The target is a DUF4406 domain-containing protein from Eubacteriales, possibly a single domain of it: MNKLIYVCSPYRGDIETNAKNAREYCRRIVAEGNIPIAPHLLFPQFMDDNIDAERERAMEMNLEIMRHSDEVRVFGGQISIGMWQEMKAAKELGVPVVQEGNK

The starting binder is a nanobody, numbered sequentially along its chain like the target: EVQLQASGGGLVQAGGSLRLSCAASRSIGDDMAMGWYRQAPGKQRELVASIYEDDLIYYPDSVKGRFAISRDNAENTVYLQMNSLKPEDTAVYYCNTIDSDDREFWGQGTQVTVSS

The predicted pose of the binder on its target:
Amino acid sequence: MNKLIYVCSPYRGDIETNAKNAREYCRRIVAEGNIPIAPHLLFPQFMDDNIDAERERAMEMNLEIMRHSDEVRVFGGQISIGMWQEMKAAKELGVPVVQEGNK
Amino acid sequence: EVQLQASGGGLVQAGGSLRLSCAASRSIGDDMAMGWYRQAPGKQRELVASIYEDDLIYYPDSVKGRFAISRDNAENTVYLQMNSLKPEDTAVYYCNTIDSDDREFWGQGTQVTVSS
């Protein structure tokens, strides 16, 4: 309990649906007694993905958060390019990657 | 825009093997991820194999060790080798690509039926 779980899930595309789904994934992590960290629910509230420098900075901040996380948990039925990049980074940082199944 | 043609499905006895092919209308490079998915009647579509940058490959536990994804860049084709097939592998199998803008391109499905 009280593990920091980095939420890896889709964001781009249908942003409204993807954000709603990510909030549900966070709710599941809370219900199991752990702490969700979902930067794609946080940073877009005050950083603009359309500005290259801000997008690059957000990606750097995501990696720093991931470095301090106990686990990267992958949600959703597809793996986007951004999610692949996060899974690759987790492997390089030595952070376990866990796929959420059909539970 | 990418057009995908999935083929290779059929009827097979439990314990048998099938090889699915997904031919793309243009080169599948390092900027695209490829995936194979399946959907059984009444079930959600699920990922069964994905490949990115030729060397990043993922399988869920349900197929790990039995299924193998590979790509042939010269033929713009991605393959799914399915071994030790079980009745629960029965589904319609789809391939897709996802580009750097997260645009998804899906092929038509191919039916795989595994009899006991």

All structures and binding outcomes here are model predictions, and experiments might show something different.

The first round made Y58W+E104N, and the result was expected to be a stronger binder than the start. In CDR2, Trp58 lay against the target's Ile79, Trp84 and Gln99, as tyrosine had, but without the hydrogen bond to Gln99. The larger ring may have covered this mostly hydrophobic patch better. In CDR3, Asn104 kept glutamate's hydrogen bond to the target's Gln78, and framework Tyr37 gained one to the same residue. Both swaps entered the baseline, the best design so far.

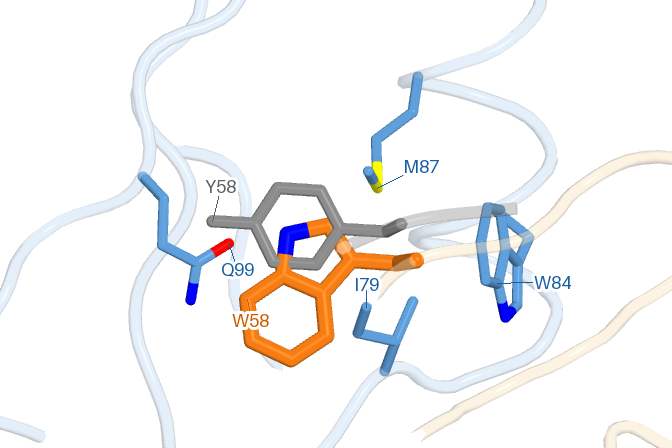
Y58W, with the old side chain in gray, the new in orange, and the target's Ile79, Trp84, Met87 and Gln99 in blue. Throughout, dashed lines are the polar contacts of just the one model drawn; the description keeps to bonds found in a majority of the models.

Next came A33T+D99K, which scored above the baseline. Ala33 in CDR1 had only grazed the target, whereas Thr33 rested against its Ser80, Ile81 and Trp84 and hydrogen-bonded to Trp84. Threonine offers both a methyl and a hydroxyl, which plausibly suited this partly polar spot. Lys99, like the aspartate before it, just brushed the target's Ile81. The pair was kept, although binder Ser50 lost its hydrogen bond to Trp84, and binder Glu53 and Leu56 let go of the target's Lys88.

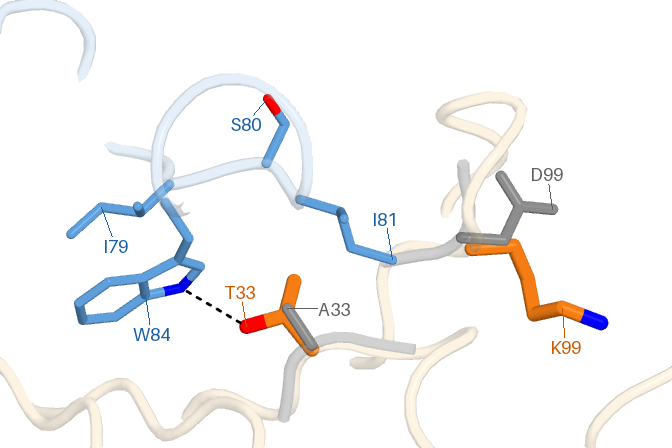
A33T and D99K with the target's Ile79, Ser80, Ile81 and Trp84.

With W58T+S100I, the design was expected to be a much weaker binder. Thr58 still reached the target's Trp84 but no longer Ile79 or Gln99, and binder Tyr37 lost its hydrogen bond to Gln78. Ile100 in CDR3 made firmer contact with the target's Ile81 than serine had. Removing the broad ring was the likelier cost, and the baseline stood.

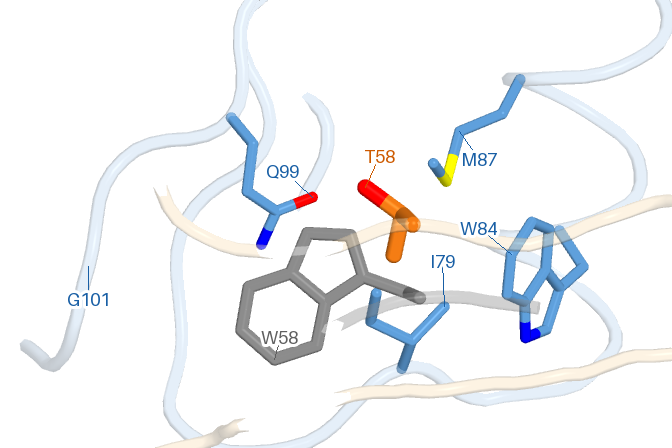
W58T beside the target's Ile79, Trp84, Met87, Gln99 and Gly101.

The fourth round, M32Y+Y52S+I57T, scored below the baseline. Tyr52 in CDR2 had spanned the target's Ile81 and Trp84, and the short serine reached only Trp84. Positions 32 and 57 stayed at the fringe of the interface. A new salt bridge from binder Asp54 to the target's Lys88 evidently did not make up the difference.

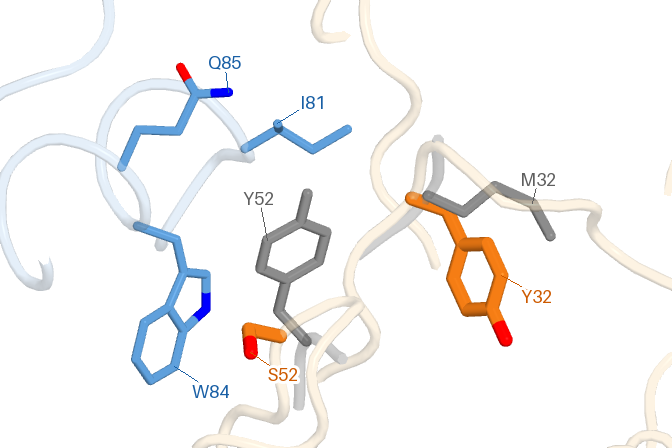
Y52S and M32Y near the target's Ile81, Trp84 and Gln85.

Y52R+N104D fell far below the baseline in score. The model could not place this variant reliably, so its contacts were unknown. The swaps put charges where a neutral ring had met the target's Ile81 and Trp84 and a neutral amide had bonded to its Gln78. Either could have been responsible.

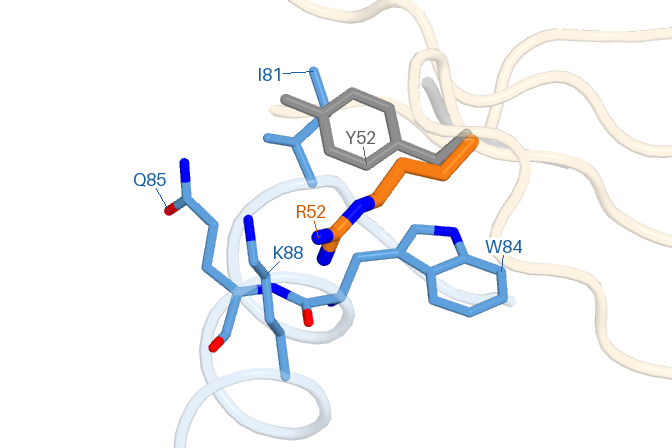
Y52R laid onto the baseline's pose, with the target's Ile81, Trp84, Gln85 and Lys88.

Arginine returned in Y52R+E53G, giving what was expected to be a weaker binder. Arg52 touched the target's Trp84 but not Ile81, and position 53 had no lasting contact before or after. The nanobody shifted, and its Thr33 lost Ser80, Ile81 and the hydrogen bond to Trp84. A flexible, charged chain was probably a poor substitute for a flat ring here, though glycine may also have loosened the loop.

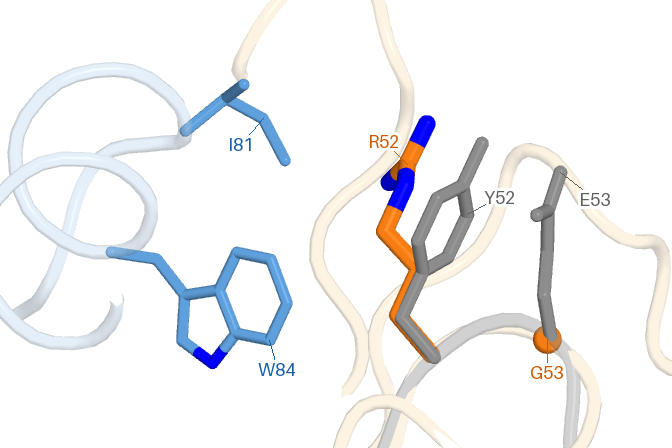
Y52R and E53G, with the old binder laid onto the new pose, beside the target's Ile81 and Trp84.

Round seven combined I28L+M32Y+Y52S and scored far below the baseline. Ser52 again missed the target's Ile81, and binder Thr33 slipped off Ser80. In CDR1, Leu28 made no stable contact and Tyr32 only skimmed Ile81, much like the residues they replaced. The contacts did not clearly explain why the drop exceeded that of round four.

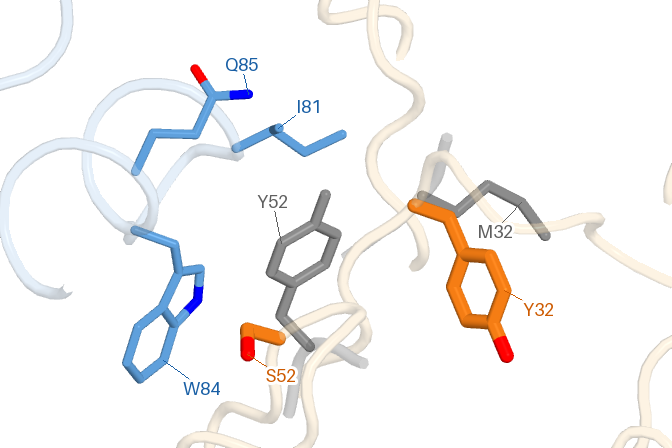
Y52S and M32Y alongside the target's Ile81, Trp84 and Gln85.

A much weaker binder was expected from Y52L+D101A+D102E. No dependable pose emerged. Leucine kept position 52 hydrophobic but gave up the aromatic face. In CDR3, Asp102 had lain against the target's positively charged Arg12, with Asp101 at its edge, so removing one acid and lengthening the other might have disturbed that region too.

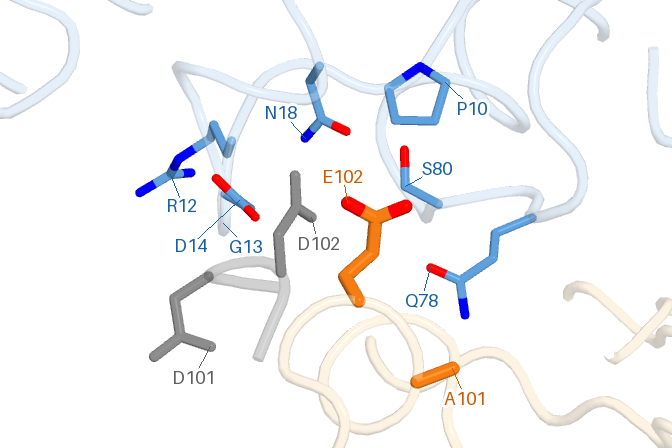
D102E and D101A laid onto the baseline's pose, near target residues including Arg12, Gly13, Gln78 and Ser80.

The variant carrying S50T+I98Y scored well below the baseline, by a large margin. Its placement on the target was uncertain. Ser50 in CDR2 had sat just within reach of the target's Ile79 and Trp84, and Ile98 in CDR3 against its Gln78. Both swaps added bulk, so crowding was a possible cause.

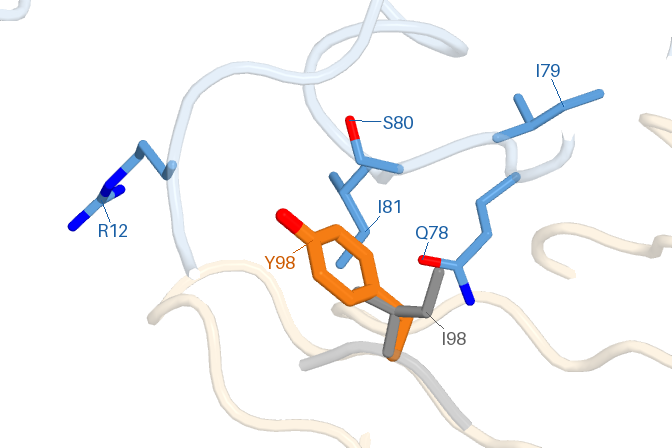
I98Y laid onto the baseline's pose, with the target's Arg12, Gln78, Ile79, Ser80 and Ile81.

In round ten, T33V+I98L was expected to be a weaker binder. Valine has threonine's shape without its hydroxyl, and Val33 kept the target's Ile81 and Trp84 while losing Ser80 and the hydrogen bond to Trp84. Leu98 retained the target's Gln78 and added Ser80, and binder Ser50 regained its bond to Trp84. The decline despite these gains suggested that the hydroxyl at 33 mattered, though the swaps were not separated.

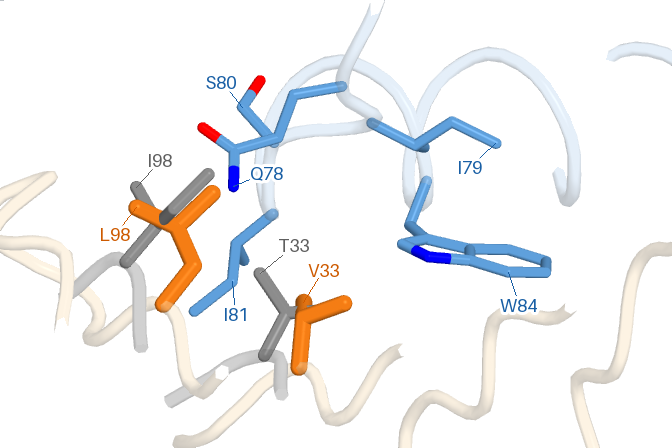
T33V and I98L with the target's Gln78, Ile79, Ser80, Ile81 and Trp84.

S50Y+Y52M produced a score far below the baseline's. The prediction settled on no trustworthy arrangement. A large ring at 50 may not have fitted beside the target's Ile79 and Trp84, while methionine at 52 removed the ring that had covered Ile81 and Trp84.

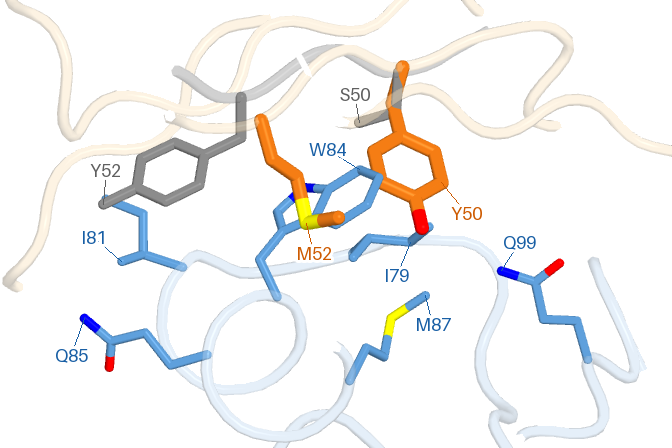
Y52M and S50Y laid onto the baseline's pose, near target residues including Ile79, Ile81 and Trp84.

Round twelve brought M34P+I57T+S100R, which was expected to be a stronger binder. Arg100 lay against the target's Ile81, which serine had only grazed, presumably using the hydrocarbon stretch of its side chain. Binder Glu53 recovered its salt bridge to the target's Lys88, and Leu56 again touched that lysine. Pro34 in CDR1 made no lasting contact and Thr57 stayed marginal, so any effect of theirs was probably indirect. No swap could be credited alone, and all three joined the baseline.

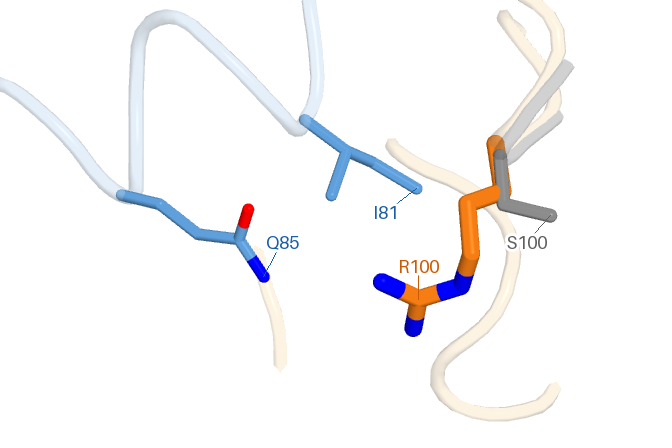
S100R beside the target's Ile81 and Gln85.

Against this new baseline, Y52S+D54P scored far lower. Ser52 once more held only the target's Trp84, and binder Thr33 lost both Ser80 and its hydrogen bond to Trp84, hinting that Tyr52 helped seat its neighbor. Position 54 made no stable contact as either residue, although proline could have strained CDR2.

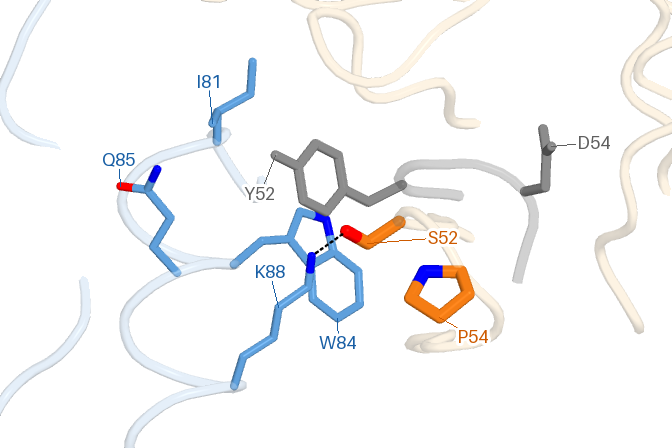
Y52S and D54P with the target's Ile81, Trp84, Gln85 and Lys88.

The design with W58L+I98V+D101Q was expected to be a much weaker binder. It could not be positioned with confidence. Trp58 had stretched across the target's Ile79, Trp84, Gln99 and Gly101, a surface that leucine was probably too small to cover. Valine also shortened the side chain facing the target's Gln78, and glutamine removed a negative charge near its Arg12.

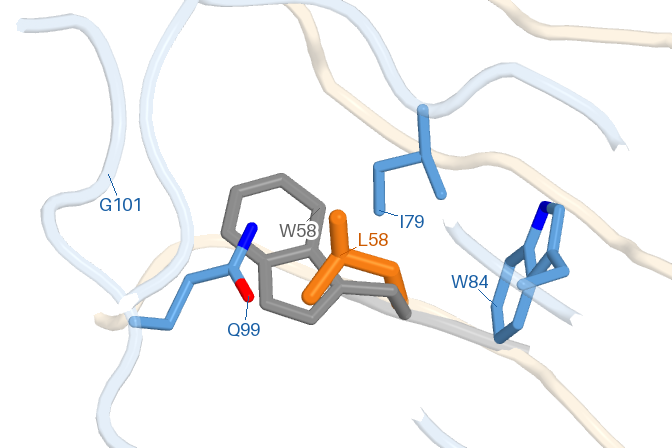
W58L laid onto the baseline's pose, with the target's Ile79, Trp84, Gln99 and Gly101.

For T33V+I51Q+L56I, the score landed far below the baseline. The nanobody moved, leaving Val33 touching only the target's Trp84, with no hydrogen bond. Ile56 kept the target's Lys88 but lost Trp84, and Gln51 lost isoleucine's faint contact there. Binder Tyr52 also came off Ile81. Position 51 usually points into a nanobody's core, so a polar residue there may have unsettled CDR2.

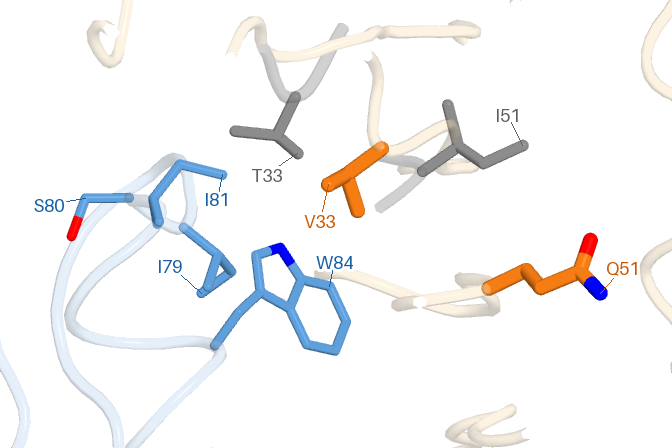
T33V and I51Q near the target's Ile79, Ser80, Ile81 and Trp84.

Round sixteen made D30S+Y52M+E53D, and a much weaker binder was expected. Met52 reached the target's Trp84 but not Ile81. Asp53 kept glutamate's charge yet lost the salt bridge to the target's Lys88, probably because it was too short. Position 30 in CDR1 remained peripheral.

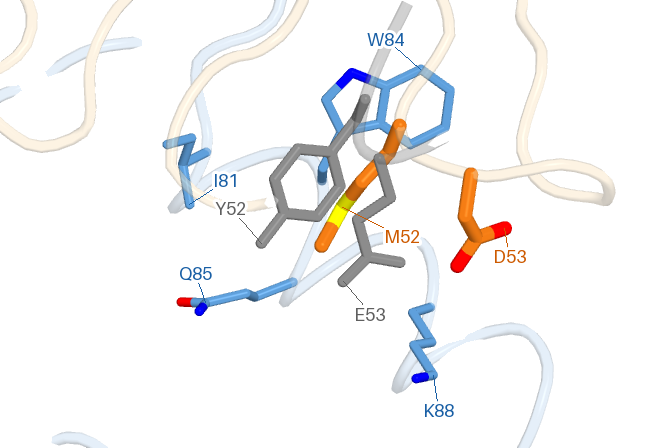
Y52M and E53D with the target's Ile81, Trp84, Gln85 and Lys88.

T33V+Y52W scored far below the baseline. Trp52 lay against the target's Trp84, Met87 and Lys88 and hydrogen-bonded to the backbone of Trp84, but it left Ile81. In the shifted pose, Val33 kept only Trp84, without the hydrogen bond, and binder Tyr37 lost the target's Gln78. The larger ring found new partners, apparently at the expense of the original fit.

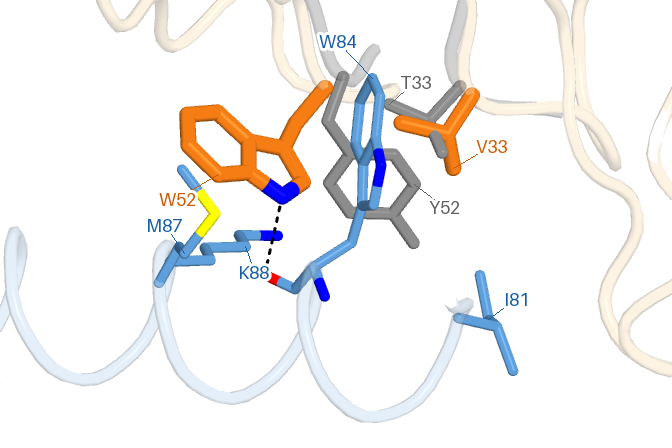
Y52W and T33V, with the old binder laid onto the new pose, beside the target's Ile81, Trp84, Met87 and Lys88.

The best design came from round twelve and carried A33T+M34P+I57T+Y58W+D99K+S100R+E104N. It was expected to be a much stronger binder than the start, with moderate confidence in its modelled interface.

Its sequence: EVQLQASGGGLVQAGGSLRLSCAASRSIGDDMTPGWYRQAPGKQRELVASIYEDDLTWYPDSVKGRFAISRDNAENTVYLQMNSLKPEDTAVYYCNTIKRDDRNFWGQGTQVTVSS

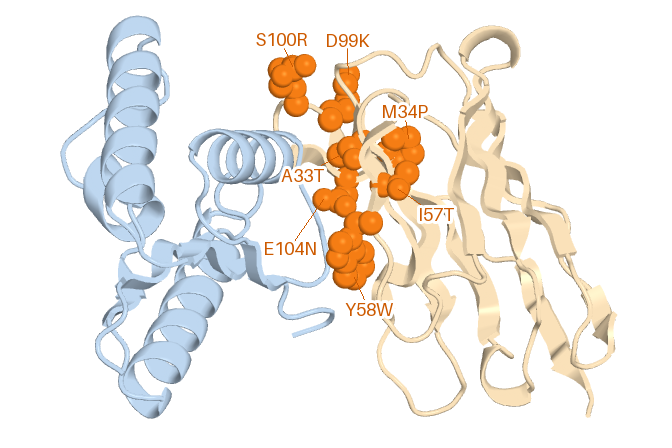
The final complex, with the target in pale blue, the binder in pale orange and side chains that differ from the start as orange spheres.

Overall, the predictions favored covering the target's Ile79, Ile81 and Trp84 with well-fitted side chains: a broad tryptophan at binder position 58, tyrosine at 52, and threonine at 33 to combine packing with a hydrogen bond. Every variant that replaced Tyr52 scored lower, and all that could be placed had lost that position's contact with Ile81. Around this center, the favored design held the target's Gln78 with Ile98 and hydrogen bonds from Tyr37 and Asn104. It set Arg100 against Ile81, Asp102 against Arg12, Glu53 and Leu56 against Lys88, and framework Glu46 and Leu47 against Asn102. A salt bridge to Lys88 was not enough when central contacts were lost.

The predictions argued against shrinking position 58, replacing Tyr52 or removing the hydroxyl at 33, and more tentatively against enlarging Ser50 or altering Ile98. Because swaps always came in groups, these preferences are inferences, firmest where the same pattern recurred.